# An antibody Fv at the surface of a HicA family toxin

The target was a type II toxin-antitoxin system HicA family toxin from a Deltaproteobacteria bacterium.

Target sequence: MCVQRASGNQWKEAVRAFEKAGFRILRRKGSHCLLYKEGGALLIIPVHCAELKIGLLKKEIKKAGLTVEQFKKLL

Starting Fv, numbered sequentially along each chain (heavy residues are prefixed H:, light residues L:, and target residues have no prefix): VH: EVQLVQSGAEVKKPGESLKISCKGSGYSLTNLYIGWVRQMPGKGLEWMGIIYIGTSKTRYSPSFQGQVTISADKSISTAYLQWSSLKASDTAMYYCARHFNAFSFMEFWGQGTLVTVSS VL: DIQMTQSPSSLSASVGDRVTITCRASQSIDMSLNWYQQKPGKAPKLLIYAGMFEYSGVPSRFSGSGSGTDFTLTISSLQPEDFATYYCQQNSSSPLTFGQGTKVEVK

A model of the two together, with the target as the first chain:
Amino acid sequence: MCVQRASGNQWKEAVRAFEKAGFRILRRKGSHCLLYKEGGALLIIPVHCAELKIGLLKKEIKKAGLTVEQFKKLL
Amino acid sequence: EVQLVQSGAEVKKPGESLKISCKGSGYSLTNLYIGWVRQMPGKGLEWMGIIYIGTSKTRYSPSFQGQVTISADKSISTAYLQWSSLKASDTAMYYCARHFNAFSFMEFWGQGTLVTVSS
Amino acid sequence: DIQMTQSPSSLSASVGDRVTITCRASQSIDMSLNWYQQKPGKAPKLLIYAGMFEYSGVPSRFSGSGSGTDFTLTISSLQPEDFATYYCQQNSSSPLTFGQGTKVEVK
Repeated sequence: MCVQRASGNQWKEAVRAFEKAGFRILRRKGSHCLLYKEGGALLIIPVHCAELKIGLLKKEIKKAGLTVEQFKKLL
Repeated sequence: EVQLVQSGAEVKKPGESLKISCKGSGYSLTNLYIGWVRQMPGKGLEWMGIIYIGTSKTRYSPSFQGQVTISADKSISTAYLQWSSLKASDTAMYYCARHFNAFSFMEFWGQGTLVTVSS
Repeated sequence: DIQMTQSPSSLSASVGDRVTITCRASQSIDMSLNWYQQKPGKAPKLLIYAGMFEYSGVPSRFSGSGSGTDFTLTISSLQPEDFATYYCQQNSSSPLTFGQGTKVEVK
């Protein structure tokens, strides 16, 4: 069961969702956060939540091997 | 740290076969993706293909598909690059390199194997 | 295939100079761009991955920037050991492709 909390930043919610999918933060530098999963893709997430567009997020979701529906369930 | 040691330089004639090796050592990684890169004399770098040592699953650059065979021996952490019939145009330096993950950046490189094919 | 075009093909510089090398992809590769250094007779060495991340042990004078199609490698103050050929390389799609290289020579 997913407990919904008042969200602060959209990128933090996305990172948490990817972490639930087995990714971890490899490194953060400036406005980008690098996520990694053994055997999987290397994801690059902008850390400006207010500016994170659906199109950009969809691309990283696909790189993670997820459908948008699967990703939404991890939020 | 992963170290990649390649087999020594080769001098061959057109039509001969050749198999060169890239042996990994000191690795502690759960995945080992080895790519091969050609550098013709005085030219740039060309990615030839990649192999996952654990399963021998390979992907070739279209330019090299059918021209070479990439293979592996998991038991000795070794990747191979092989020609059935060398051509003079195969004269080049050949590097192996470990990809951090599938199709990612190449973080550890072998010392190179110079292959000279002359008629 | 994604073509990678480096500019310039070569340049002459002195120790202490700020050196800028550019790399252009034939289509968007987001941040999937790596930079390598190669000295004569030696294997390439990774400098920058994912567009902007310095690999372990790489001096801080090396930095990468850009996204999409236009990328830059900057050496803030060139050192004697930095005279080499630099290659960009995309890993957005297979086949992985390199730029043609930029040779940085002593002025």

All structures and changes in binding described here came from a computational model that evaluated predicted interfaces, and none was measured.

## The heavy-chain CDR3 and the target's loop

The first candidate substituted A to K at position H:102, where the alanine made no consistent contact with the target. Predicted affinity was essentially unchanged, and the starting design remained the template. The lysine only grazed G40 and found no partner for its charge.

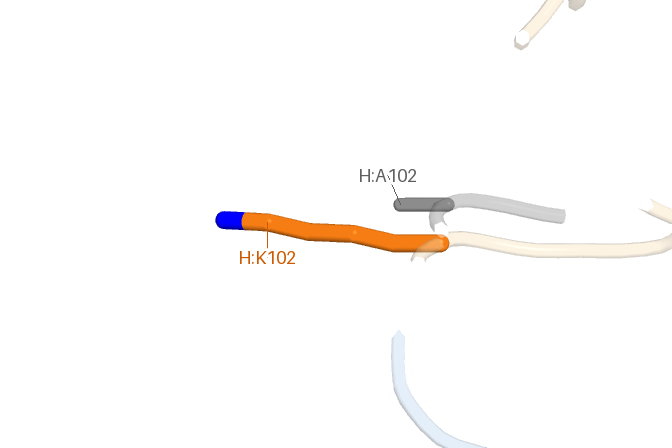
The A to K substitution at H:102, with the old side chain gray and the new one orange; target residues, blue in the close-ups, are too distant to appear here. The close-ups each come from a single predicted structure, whose polar contacts are dashed; the text counts only contacts that most of the models share.

Next came N to A at position H:101. The asparagine had lain against G39 and hydrogen-bonded to the backbone of K37, G39 and G40. The substitution was predicted to stabilize the complex, and this candidate became the template. Alanine settled against Y36 and A41, H:A102 gained a backbone-to-backbone hydrogen bond with G40, and L:F53 reached R28. A smaller side chain probably let the loops approach more closely, outweighing the lost polar contacts.

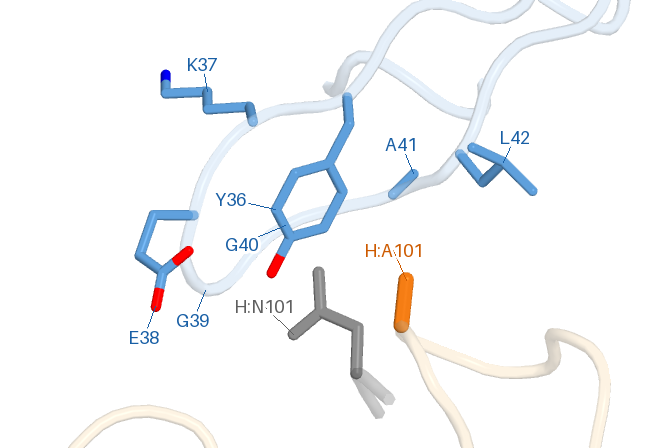
N to A at H:101, beside target residues Y36 through L42.

## The light chain against the strands and helix

One candidate combined Y to D at position L:49 with F to W at position L:53. The framework tyrosine had hydrogen-bonded to R27 and touched L34, while the CDR2 phenylalanine had rested on R27, R28, K29, H32 and L34. Predicted affinity was much lower, and the template was kept. The model could not place this binder with confidence, so there were no new contacts to interpret, and neither substitution could be blamed alone.

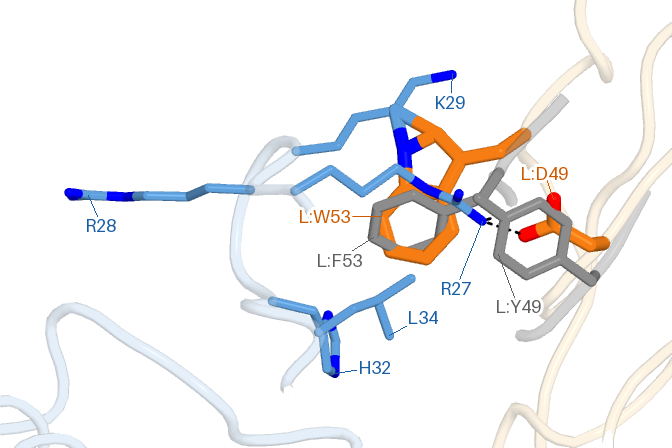
Y to D at L:49 and F to W at L:53, with target R27, R28, K29, H32 and L34.

The same phenylalanine, spanning R27 to K29, H32 and L34, was then changed by itself, F to D at position L:53. This was predicted to destabilize the complex severely and was not adopted. No reliable binding arrangement emerged. Although the patch is basic, the long side chains of arginine and lysine also offer nonpolar surface, which a ring can presumably cover far better than a short carboxylate.

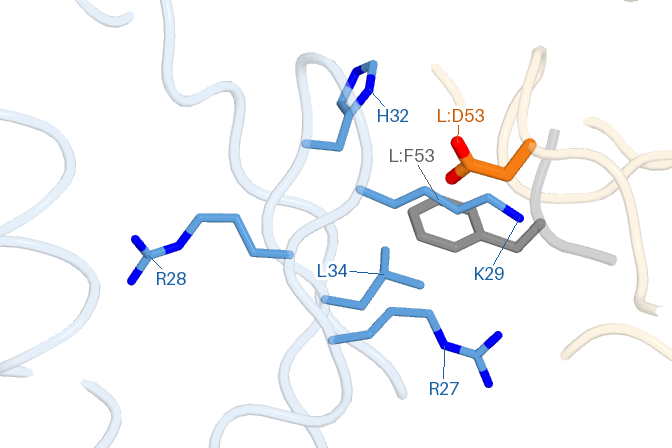
F to D at L:53, with target R27, R28, K29, H32 and L34.

The substitution M to Q at position L:52 replaced a residue that touched K29 and H32 and bonded to K29 through its own backbone. It was expected neither to help nor to hurt, so the template stood. Glutamine retained the backbone bond and added a bond to the K29 main chain, but lost H32. The side chain here appeared to matter little.

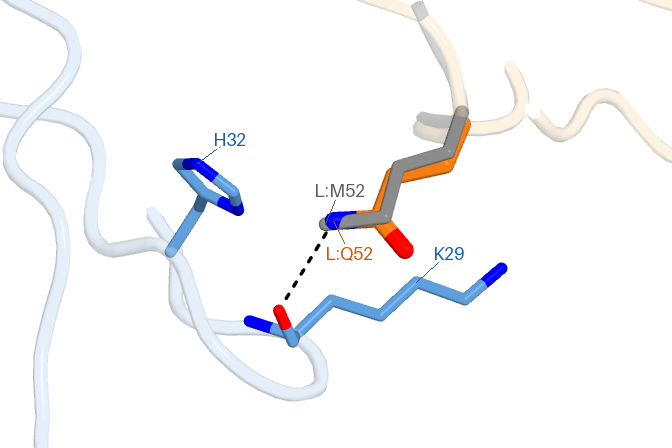
M to Q at L:52, next to target K29 and H32.

In CDR1, S to Y at position L:32 replaced a serine that only brushed I44. Predicted affinity rose, and the candidate became the new template. Tyrosine lay against I44, E60 and K63, hydrogen-bonding to E60 and to the I44 backbone. Elsewhere, H:F100 reached L42 and the L:S92 backbone bonded to K63, although L:F53 lost H32 and L:D30 came near the like-charged E60. The ring probably filled vacant space between strand and helix while its hydroxyl anchored it.

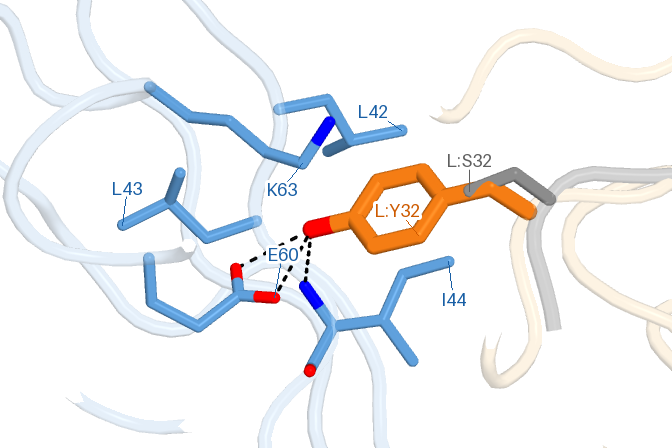
S to Y at L:32, among target L42, L43, I44, E60 and K63.

Another candidate carried Y to L at position L:49, removing the tyrosine that engaged R27 and L34. This was expected to hurt binding and was set aside. Leucine made no bond to R27 and scarcely reached L34. New contacts from L:Y32 and L:S92 to K59, and from L:F53 to H32, did not compensate, suggesting that the site needed tyrosine's reach and hydroxyl.

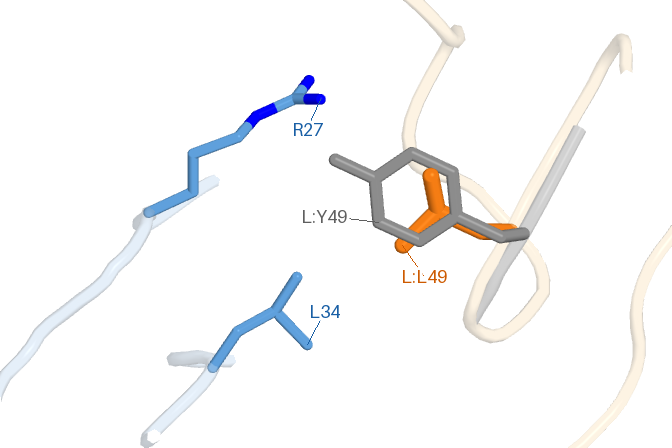
Y to L at L:49, with target R27 and L34.

## The CDR3 loops and the light-chain contact patch

With A to H at position H:102, the residue replaced was one whose backbone now bonded to G40. Predicted affinity held level, and the template did not change. Histidine preserved that bond and added nothing, as would be expected of a contact made through the main chain.

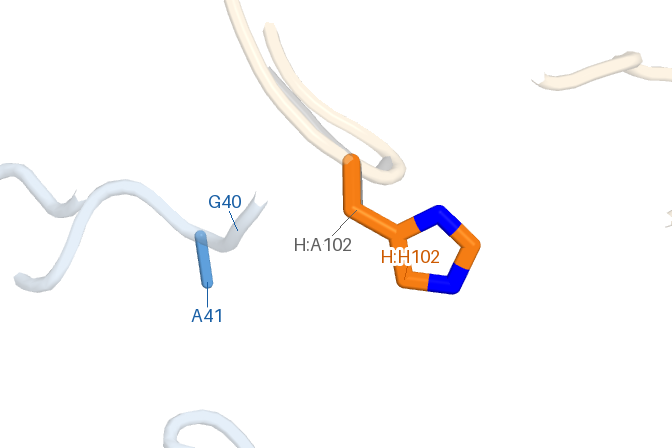
A to H at H:102, beside target G40 and A41.

The following candidate paired Y to T at position L:32 with F to E at position L:53. The tyrosine had linked I44 with E60 and K63, and the phenylalanine had covered R27 to K29 and L34. Together they were predicted to destabilize the complex greatly, and neither was retained. The binder's placement was too uncertain to read. Removing aromatic rings from separate patches was a plausible cause, though their shares could not be separated.

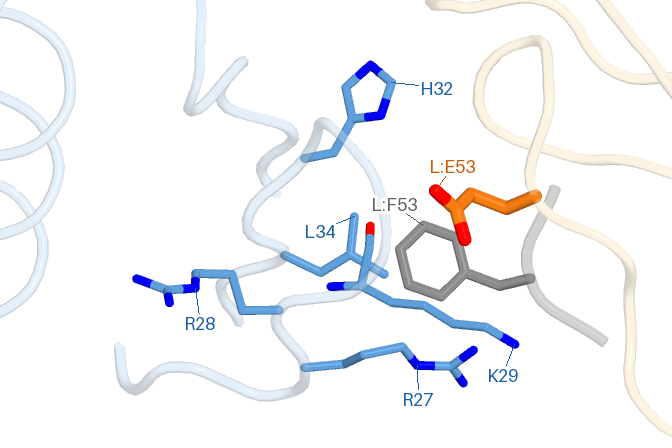
F to E at L:53, with target R27, R28, K29, H32 and L34.

The tyrosine contacting R27 and L34 was exchanged again, Y to R at position L:49. Predicted affinity fell sharply, leaving the template in place. Arginine lost both interactions and set its positive charge near R27; L:F53 regained H32, but H:Y33 lost contact with G39. Charge repulsion on top of the missing tyrosine could explain why it fared worse than leucine.

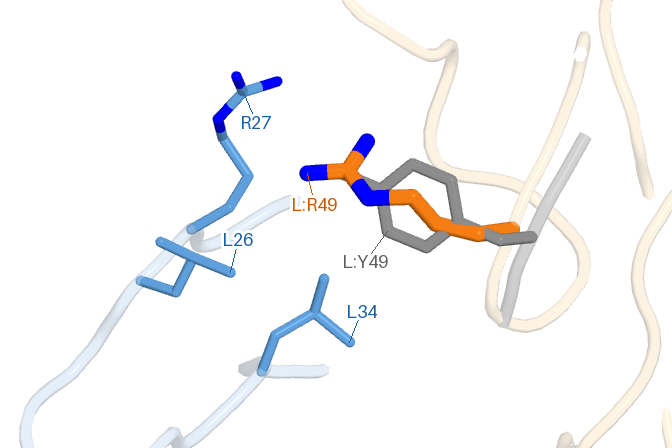
Y to R at L:49, near target L26, R27 and L34.

In the heavy-chain CDR3, S to W at position H:104 replaced a serine at the fringe of L42. The substitution was expected to hurt badly and was dropped. Tryptophan did contact L42 and I44, and L:F53 touched H32, but H:N31 lost its hold on E38 and H:Y33 its contact with G39. The bulky ring may have wedged the heavy chain away from the target's loop.

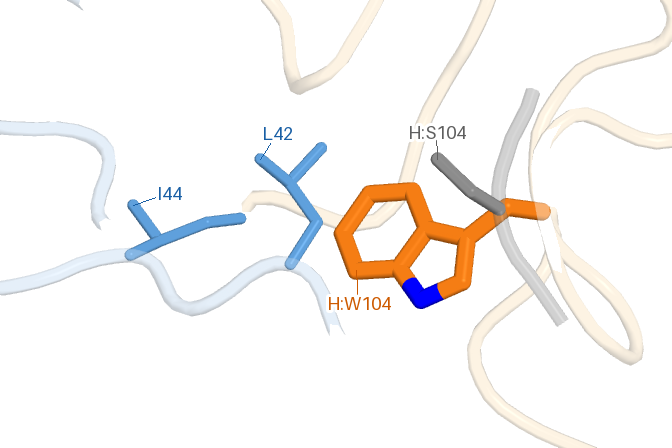
S to W at H:104, with target L42 and I44.

A further candidate joined M to S at position L:52 with S to D at position L:92. The methionine had touched K29 and H32, with a backbone bond to K29, and the CDR3 serine had bonded through its backbone to K63. The pair was expected to help, and both entered the template. L:S52 kept only the backbone bond, while L:D92 kept its own and added salt bridges to K59 and K63. Charge pairing with the helix was an attractive explanation, but neither substitution was tested alone.

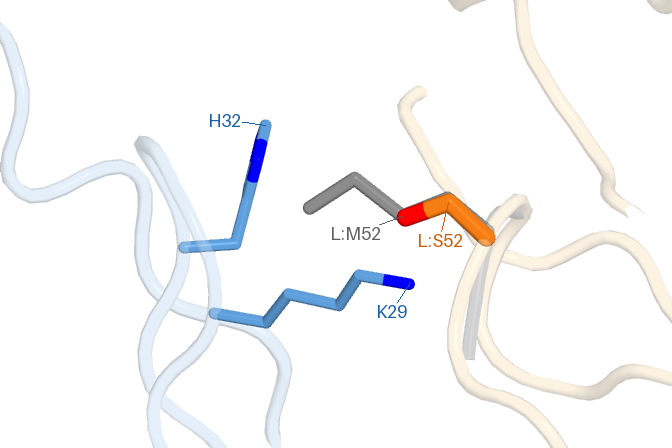
M to S at L:52, beside target K29 and H32.

## The CDR1 loops and their surroundings

The substitution Y to F at position H:33 altered a residue that rested on G39 and hydrogen-bonded to its backbone. Predicted affinity was about the same, and tyrosine stayed in the template. Phenylalanine still lay against G39, implying that the hydroxyl contributed little.

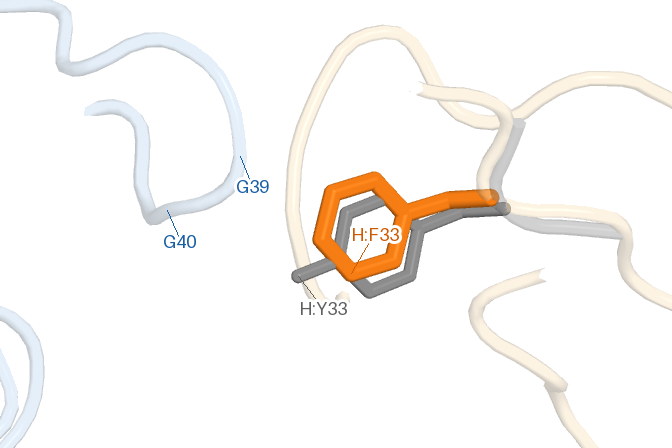
Y to F at H:33, with target G39 and G40.

Nearby, S to N at position H:28 changed a residue with no persistent target contact. No appreciable effect on stability was predicted, and the template was retained. Asparagine likewise stayed clear of the target.

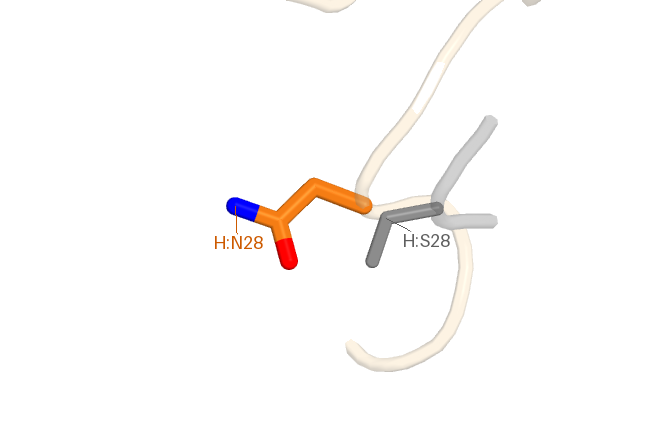
S to N at H:28, with no target residue near enough to be shown.

The substitution Y to W at position L:32 replaced the tyrosine bridging I44, E60 and K63. It was predicted to destabilize the complex markedly and was not carried forward. The binder adopted a different pose, with tryptophan against I25, L26, R27 and R28. The larger ring, lacking a hydroxyl, probably could not occupy the original site.

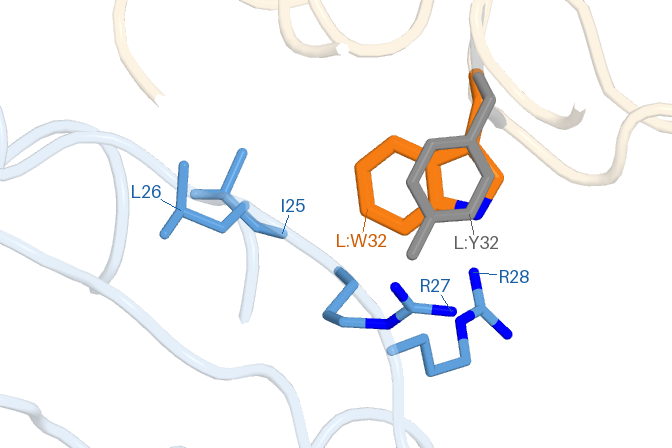
Y to W at L:32, with the old binder superimposed on the new pose beside target I25, L26, R27 and R28.

Two earlier substitutions were then combined, Y to F at position H:33 and A to K at position H:102. The original residues had bonded to the backbones of G39 and G40, respectively. Predicted affinity barely moved, and the template was unchanged. Phenylalanine still touched G39 without the hydrogen bond, lysine kept the G40 backbone bond, and L:E54 gained a salt bridge with R27. Both positions seemed as tolerant together as apart.

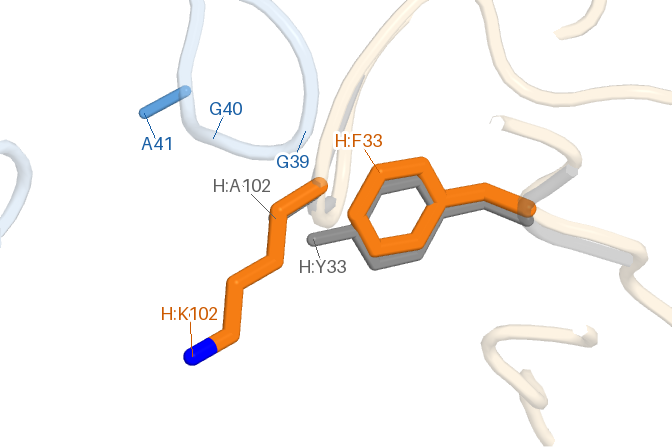
Y to F at H:33 and A to K at H:102, with target G39, G40 and A41.

## The assembled interface

The best design carried N to A at position H:101, S to Y at position L:32, M to S at position L:52 and S to D at position L:92. Its predicted affinity was far higher than that of the starting Fv, and its interface was modelled with confidence.

Final sequence: VH: EVQLVQSGAEVKKPGESLKISCKGSGYSLTNLYIGWVRQMPGKGLEWMGIIYIGTSKTRYSPSFQGQVTISADKSISTAYLQWSSLKASDTAMYYCARHFAAFSFMEFWGQGTLVTVSS VL: DIQMTQSPSSLSASVGDRVTITCRASQSIDMYLNWYQQKPGKAPKLLIYAGSFEYSGVPSRFSGSGSGTDFTLTISSLQPEDFATYYCQQNDSSPLTFGQGTKVEVK

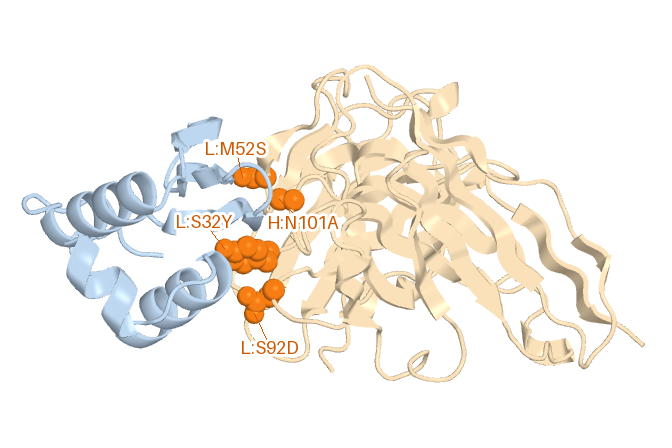
The whole final complex, with the target pale blue, the binder pale orange and side chains that differ from the start as orange spheres.

## What the target wants from a binder

The predictions favored aromatic side chains of particular shapes on the light chain: phenylalanine at L:53 over R27 to K29, H32 and L34, tyrosine at L:49 for R27 and L34, and tyrosine at L:32 between I44 and the helix. An aspartate at L:92, facing K59 and K63, belonged to a favorable pair of substitutions. On the heavy chain, they favored small residues at H:101 and H:104, with H:A102 bonding to G40 through its backbone. H:F100 and H:F105 supplied nonpolar contact around L42 but were never varied.

Positions H:28, H:33, H:102 and L:52 tolerated the replacements tried. The predictions argued against an acid in place of the ring at L:53, leucine or especially arginine at L:49, and tryptophan at L:32 or H:104. Added bulk was favored only where it appeared to fit without displacing the rest of the interface.